# Substitutions in a minibinder against sarcosine oxidase subunit gamma

The starting design was a minibinder of 75 residues, modelled against the gamma subunit of Paracoccus sarcosine oxidase.

Target: MAEALATVSRVDGIGMISLRADPEQAGPVLSDVMGFAAPEARQITGSGDRRIGWMSPDEFLCLMPRGEVAQVLQALEQGLSQQHALAVDMSDARVIYDVTGPNADDVLAKLSPANLGALGPHELRRSRAAQTAAAFWRIDGGFRIIGFRSSADYLGLLLKNAALPGSYLAPR

Starting design: MKYIAYIDKDEVNVEPYKYYYLSDLDDVILILTEEEFKELIKKLDAKVVPNENPLAGFDYIAYIPGGGPILVEVV

Structure prediction before any mutation:
């Protein structure tokens, strides 16, 4: 009986705020509100249950326990009131999966063109899983993947199918 | 026959090909003839295998030594 390459788990209870702003001007406010340094390009920073991911030259993704979203959003709006910035609660528009296990890289490599072997411990990639846009970064023992809520069942089935044994090429 | 190839932009010089960006970060979509696909695979020393995931919509995955894979749809 062959073992799956990795465990695929849906993660609930995470709040998500998209912040569109000039990172040089907004970064200090974001760091104050979130409690740790905002990331540089293509990085993700964090402390405890909170993370900030760099999504693009003008977008950060802020992650926190869902119950904290309202207070964090209010604090961001207040601290950014003098800037051209837009913070939006997107928690209900996204889904999160974790892919964990010793062969987690092989799972995502079947679905994404990203070079996962070169992905550093604090790097975030904005790429794809099959035909759907996806962002992902390393966690202990694998990857955390964020996708669109409208594709949540599709993304979950894609990941679970890719985790089936016997279809990876190793070593690379 | 046309090959649609999804490849990390760091793996390829896109200028010889018809290409599109759907994301501003990591990958590019190449629209290739069969001859262009074979040339690209040879240039990258990639190993082409069938995709066994019926949900993914790709026909092949091409593994680049030391790089990210190419996801391939034949149309």
């Amino acid at each position: 009986m062959a073992e799956a390459l990795a465990t695929v788990s849906r993660v609930d209870g995470i709040g998500m705020i998209s912040l569109r702003a000039d990172p040089e001007q907004a970064g200090p406010v974001l760091s104050d509100v979130m409690g740790f340094a905002a990331p540089e390009a293509r990085q993700i920073t964090g402390s405890g249950d909170r993370r900030i991911g760099w999504m693009s030259p003008d977008e950060f993704l802020c992650l926190m326990p869902r119950g904290e979203v309202a207070q964090v959003l209010q604090a961001l709006e207040q601290g950014l009131s003098q800037q051209h910035a837009l913070a939006v609660d997107m928690s209900d528009a996204r889904v999160i999966y974790d892919v964990t296990g010793p062969n987690a890289d092989d799972v995502l490599a079947k679905l994404s063109p990203a070079n996962l072997g070169a992905l550093g411990p604090h790097e975030l990639r904005r790429s794809r899983a099959a035909q759907t846009a996806a962002a992902f970064w390393r966690i202990d023992g694998g990857f955390r993947i964020i996708g669109f809520r409208s594709s949540a069942d599709y993304l979950g089935l894609l990941l679970k199918n890719a985790a089936l044994p016997g279809s990876y090429l190793a070593p690379r | 026959m046309k090959y649609i190839a999804y490849i990390d932009k760091d793996e390829v010089n896109v200028e010889p090909y018809k290409y599109y960006y759907l994301s501003d970060l990591d990958d590019v979509i190449l629209i290739l003839t069969e001859e262009e696909f074979k040339e690209l695979i040879k240039k990258l020393d990639a190993k082409v295998v069938p995709n066994e995931n019926p949900l993914a919509g790709f026909d092949y995955i091409a593994y680049i030594p030391g790089g990210g894979p190419i996801l391939v749809e034949v149309v």

The binder sat across target loops and helices. Its D26 and D27 formed salt bridges with the target's R42 and R128, while its Y6 and L25 rested on R128 and R126. Along the target's 109–113 segment, binder I61 met K110, P69 covered A109, S112 and P113, and L71 touched L111 and P113. A binder loop carrying N53, L55 and F58 reached the target's N161, Y154, L157 and A130.

All structures and outcomes described here were computed, and none was confirmed by experiment. Each variant was built on, and compared with, the best design so far, termed the reference.

## I61->D and G68->S

With I61->D and G68->S installed, the binder was predicted to be far inferior. I61, on strand 5, had packed against the target's K110, and the loop residue G68 had grazed P113, A114 and N115. The variant could not be placed reliably. Aspartate may have removed useful nonpolar surface, or serine may have strained the loop, but the effects could not be separated.

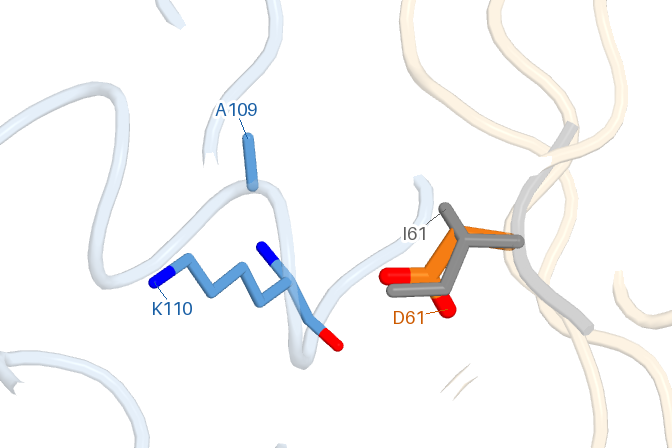
I61->D overlaid on the earlier pose near A109 and K110, with the old side chain gray, the new one orange and target residues blue. These views use one predicted model apiece and draw its polar contacts as dashes; the text follows the consensus of the predictions, so the two can differ.

## L22->D

Modeling suggested that, upon L22->D, the binder lost much of its affinity. L22, on strand 2, had only brushed the target's R128, and no dependable pose emerged for the variant. So slight a contact hardly explained the loss. Aspartate suits strands poorly and may have disturbed the binder's own fold.

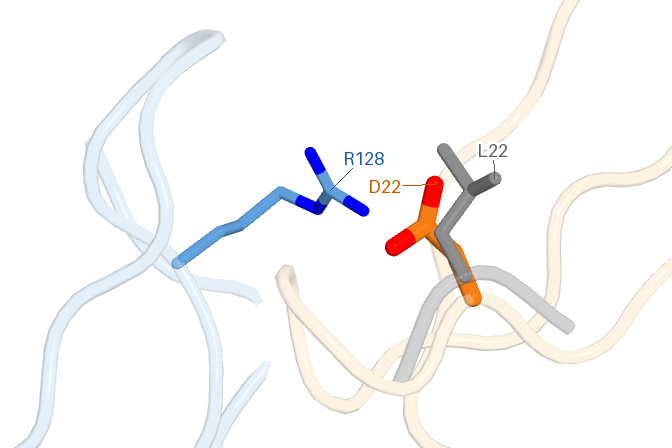
L22->D overlaid on the earlier pose beside target R128.

## K47->D and P69->E

With K47->D and P69->E applied, binding was presumably greatly reduced. K47, on strand 4, had no persistent target contact, whereas P69 had lain against the target's A109, S112 and P113. The variant's position was uncertain. A flexible, charged glutamate plausibly suited that surface less than a compact proline ring, although the charge reversal at 47 may also have contributed.

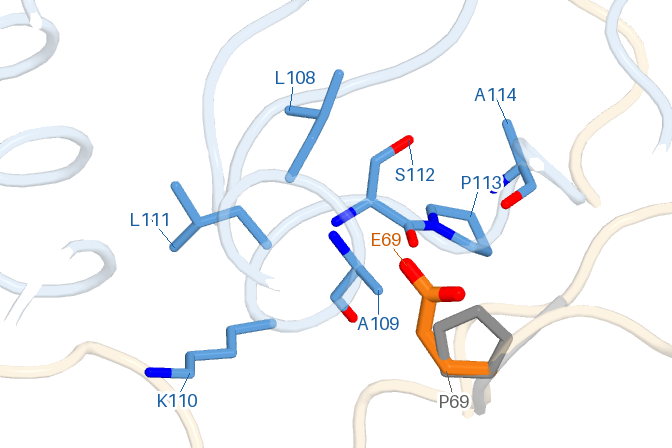
P69->E overlaid on the earlier pose along target residues L108 to A114.

## F58->P

The variant carrying F58->P was predicted to be a much poorer binder. The phenylalanine had rested on the target's A130, while proline merely skimmed K110. Binder L55 also lost its backbone hydrogen bond to target Y154. New contacts from binder L25 to R128 and E73 to Q131 evidently did not compensate for removing the aromatic ring and, probably, reshaping the loop.

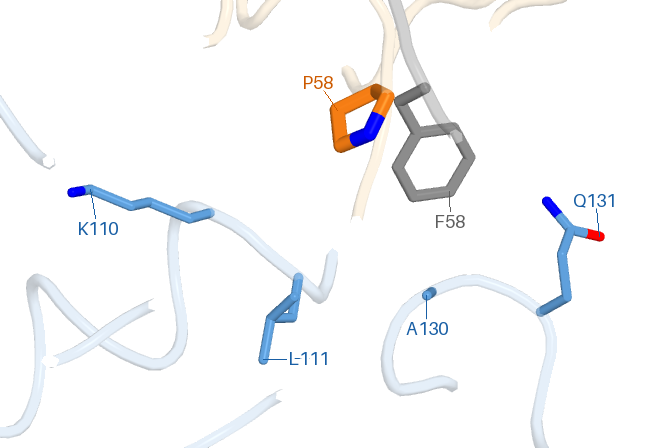
F58->P with target K110, L111, A130 and Q131.

## L55->P

Upon L55->P, modelled affinity fell steeply. The leucine had packed against L157 and hydrogen-bonded through its backbone to Y154, both helical target residues. No convincing pose was found with proline, which has a shorter reach, lacks an amide hydrogen and restricts the backbone. Any of these properties could have upset the loop's fit.

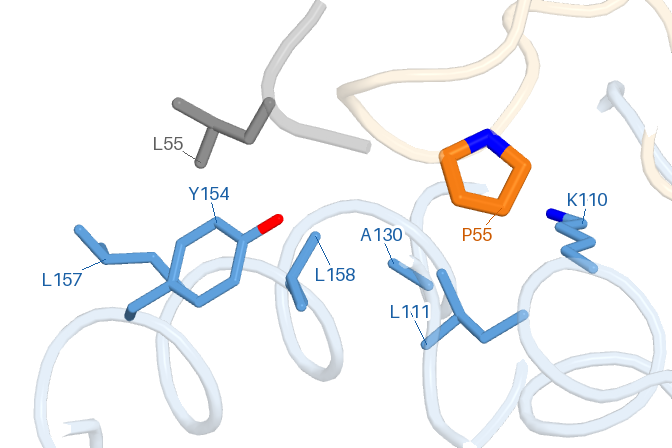
L55->P overlaid on the earlier pose among target K110, L111, A130, Y154, L157 and L158.

## V49->R and N53->W

With V49->R and N53->W applied, binding was presumably maintained. On strand 4, arginine exchanged valine's faint contact with target L169 for packing on R172. Tryptophan gave up asparagine's hydrogen bond to target N161 and spread over K110, S167 and L169.

Elsewhere, binder D10 gained a salt bridge to R42, L25 reached R128, and L55 met N161 but lost its bond to Y154. Gains and losses apparently balanced, and the starting design remained the reference.

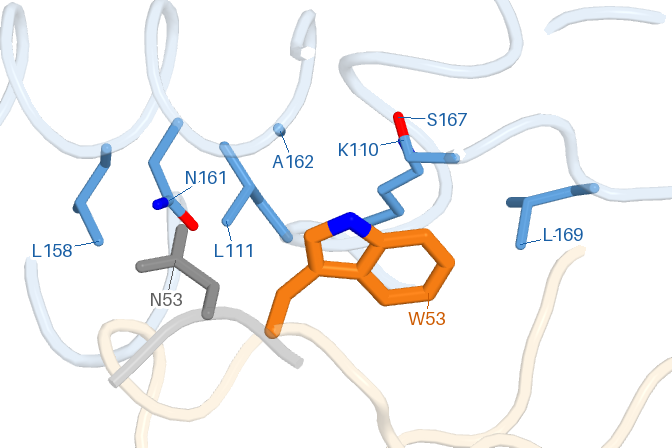
N53->W with target K110, L111, L158, N161, A162, S167 and L169.

## G67->A

With G67->A installed, the binder was expected to be equivalent. This loop glycine had barely reached the target's N115, and alanine lightly touched N115 and R172. The added methyl group seemed to fit without burying much surface, and it was not retained.

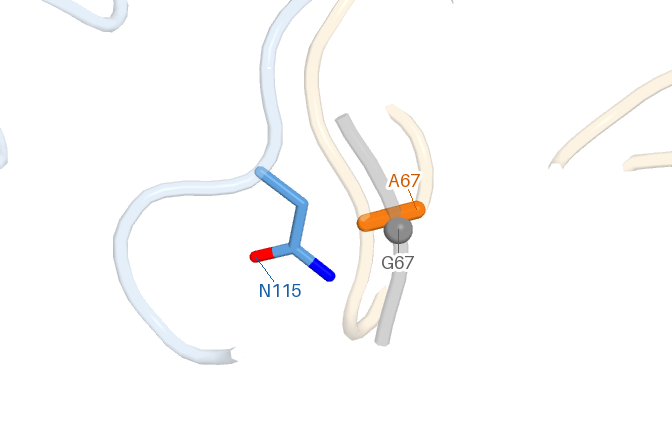
G67->A beside target N115.

## L25->F

Modeling suggested that, upon L25->F, the binder retained its affinity. Leucine had packed on the target's R126, whereas the larger ring lay on S127, R128 and A133. Binder L55, F58 and L71 gained packing on L158, L111 and K110, respectively, but D26 lost its hydrogen bond to the R126 backbone. The extra bulk appeared to redistribute contacts without net benefit, so leucine stayed.

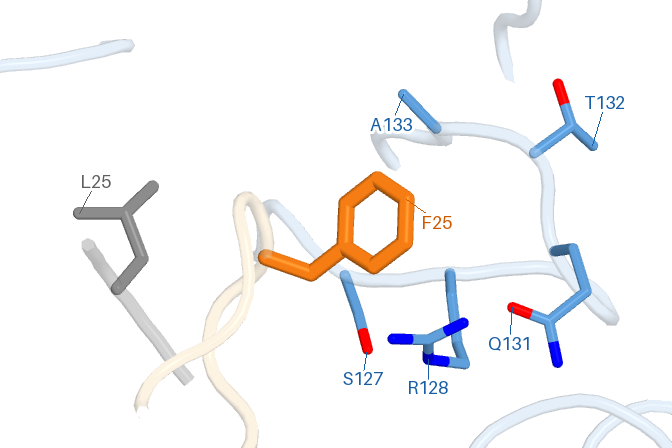
L25->F with target S127, R128, Q131, T132 and A133, the old binder overlaid on the new pose.

## E73->R

With E73->R applied, predicted binding was enhanced, and this variant became the reference. The glutamate, on strand 6, had grazed the target's Q131, while arginine found no lasting partner. Binder L25 gained packing on R128. The benefit was therefore probably indirect, perhaps a small shift in pose, and the contacts did not establish its cause.

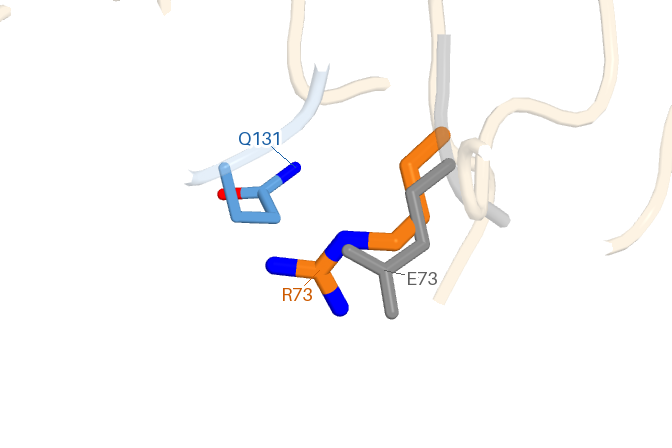
E73->R near target Q131.

## Y21->L

The variant bearing Y21->L was predicted to be an equivalent binder and was not carried forward. Neither side chain at this strand 2 position engaged the target steadily. The target's Q131 lost a hydrogen bond from binder Y6 and gained packing from F58, an exchange of little apparent consequence.

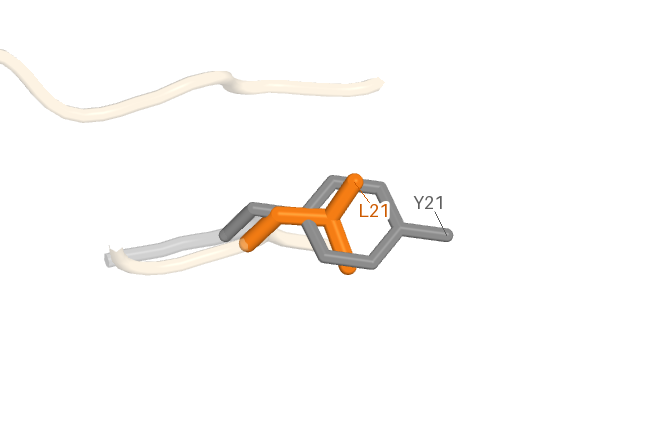
Y21->L, with no target residue close enough to be drawn.

## D10->F and G66->N

Upon D10->F and G66->N, the binder kept about the same computed affinity. In the reference, D10 had formed a salt bridge with the target's R42. Phenylalanine instead packed on R42 and R125, as aromatic rings often do with arginine. N66 preserved glycine's backbone hydrogen bond to target N115.

Binder D8 gained a hydrogen bond to the N115 backbone, the A56 backbone bonded to Q131, and L71 packed on P113, while Y6 lost its bond to Q131. Neither loop substitution was kept.

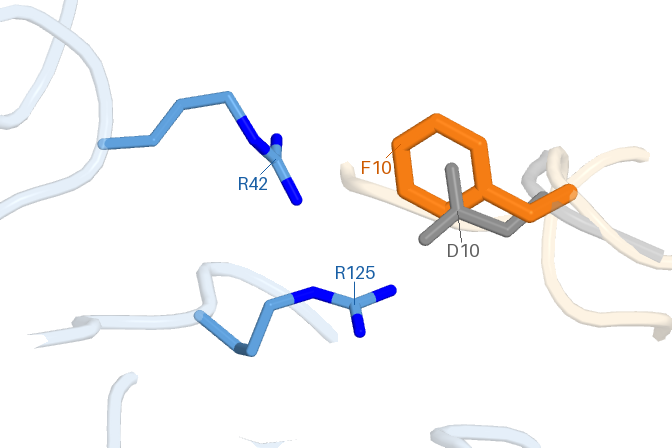
D10->F with target R42 and R125.

## D27->E

With D27->E applied, binding was presumably strengthened, and the variant, which retained R73, became the reference. Aspartate on strand 3 had packed on the target's P113 and formed a salt bridge with R128. Glutamate preserved both and also packed along R128, suggesting that its extra methylene improved the fit while keeping the charge pair.

The backbones of binder L25 and D26 gained hydrogen bonds to target R125, and Y63 reached R172. L25 withdrew from R128 and A133, and Y6 lost its bond to Q131.

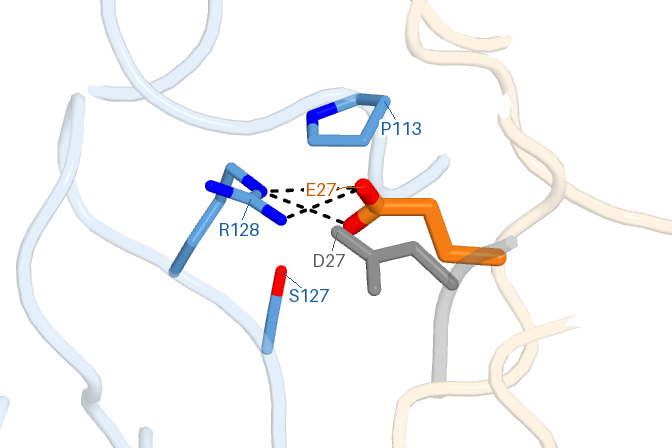
D27->E with target P113, S127 and R128.

## K47->V

With K47->V installed, the binder was predicted to be inferior. Neither residue held a steady target contact. Nevertheless, binder E27 lost its packing on R128 while gaining a hydrogen bond to S127, D26 lost its backbone bond to R125, and Y63 left R172. How the substitution produced these distant changes was unclear.

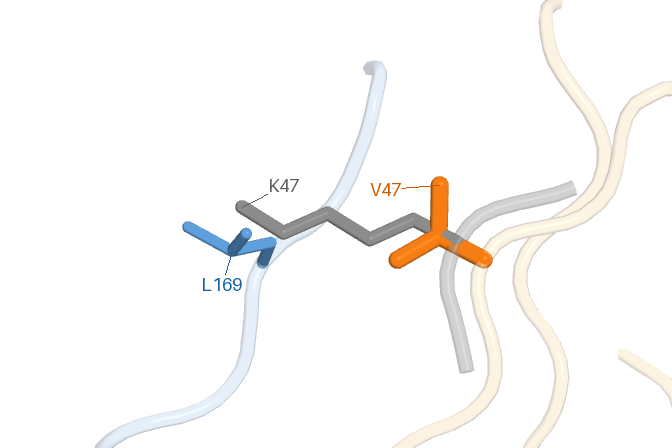
K47->V near target L169.

## L71->A

Modeling suggested that, upon L71->A, the binder lost a large part of its affinity. From strand 6, leucine had packed on the target's L111 and S112, whereas alanine made no stable contact. Binder G66 also lost its backbone bond to N115, and Y63 its packing on R172. A methyl group was probably too short to support this side of the interface.

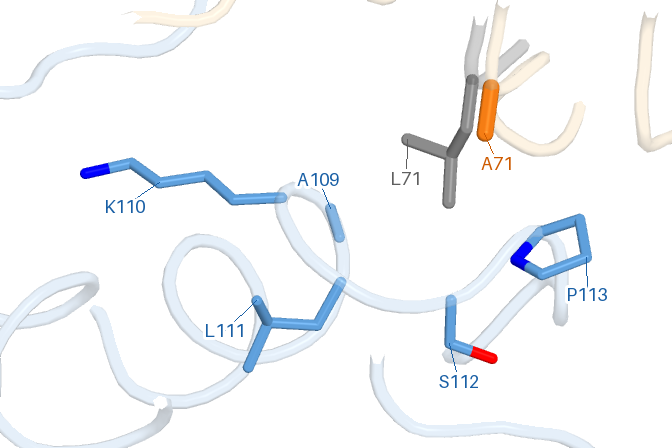
L71->A along target residues A109 to P113.

## E27->Q and L71->M

With E27->Q and L71->M applied, predicted binding was reduced. Glutamine still packed on the target's P113 and R128, but had a hydrogen bond to S127 in place of the salt bridge. Methionine kept leucine's contacts with target L111 and S112 and added P113. Binder D26 lost its backbone bond to R125, and Y63 its contact with R172. The missing charge was a plausible cause, although neither substitution was tested alone.

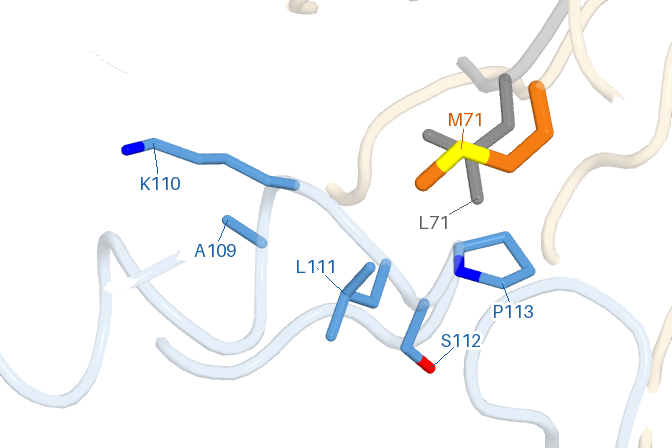
L71->M along target residues A109 to P113.

## E11->Q and L25->I

With E11->Q and L25->I installed, the binder was predicted to be superior, and it became the reference. Glutamine lightly touched the target's P113 as well as N115, which glutamate had grazed. Isoleucine preserved leucine's backbone bond to target R125 and its packing on R126 and S127.

Binder P69 gained packing on S112, and L71 on P113, while the D26–R125, Y63–R172 and G66–N115 contacts between binder and target disappeared. Closer seating on S112 and P113 may have helped, but neither loop substitution could be credited individually.

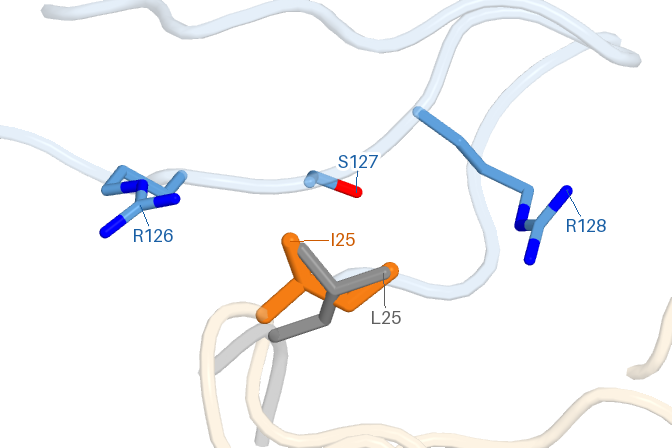
L25->I with target R126, S127 and R128.

## D8->N

Upon D8->N, the modelled affinity dropped sharply. In the reference, this strand 1 aspartate had formed a salt bridge with the target's R125. Asparagine kept only a hydrogen bond there, and binder E27 gained one to S127. Because the two side chains are nearly the same size, the loss pointed to the negative charge.

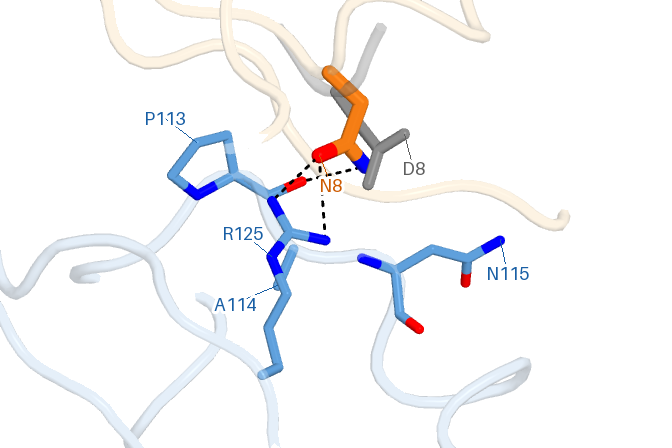
D8->N with target P113, A114, N115 and R125.

## The final design and the preferences of the target

The best design combined E73->R, D27->E, E11->Q and L25->I. It had a confidently modelled interface and was predicted to bind far better than the starting design.

Final design: MKYIAYIDKDQVNVEPYKYYYLSDIDEVILILTEEEFKELIKKLDAKVVPNENPLAGFDYIAYIPGGGPILVRVV

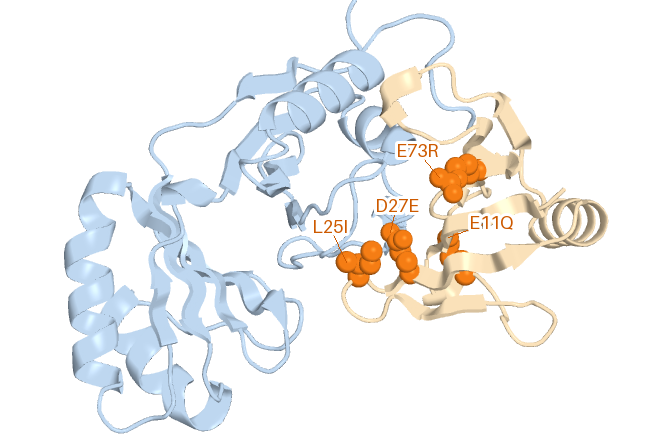
The final complex, with the target pale blue, the binder pale orange and side chains that differ from the start as orange spheres.

The predictions favored acidic binder residues facing the target's loop arginines: D8 against R125, E27 against R128 and, though never varied, D26 against R42. Glutamate outperformed aspartate at 27. Beside these, binder position 25 accepted several hydrophobic side chains, with isoleucine on R126 and S127 in the final design.

The rest of the interface favored nonpolar packing. Binder position 71 appeared to need a side chain large enough to reach the target's 111–113 stretch, and L55 and F58 were best left against L157 and A130. I61 on K110 and P69 on A109, S112 and P113 also seemed worth preserving, although acids there were tested only alongside other changes.

The predictions argued against neutralizing binder D8, shortening L71, placing proline at 55 or 58, or putting aspartate at 22. They also favored lysine over valine and arginine over glutamate at binder positions 47 and 73, respectively, even though neither favored residue held a steady contact with the target.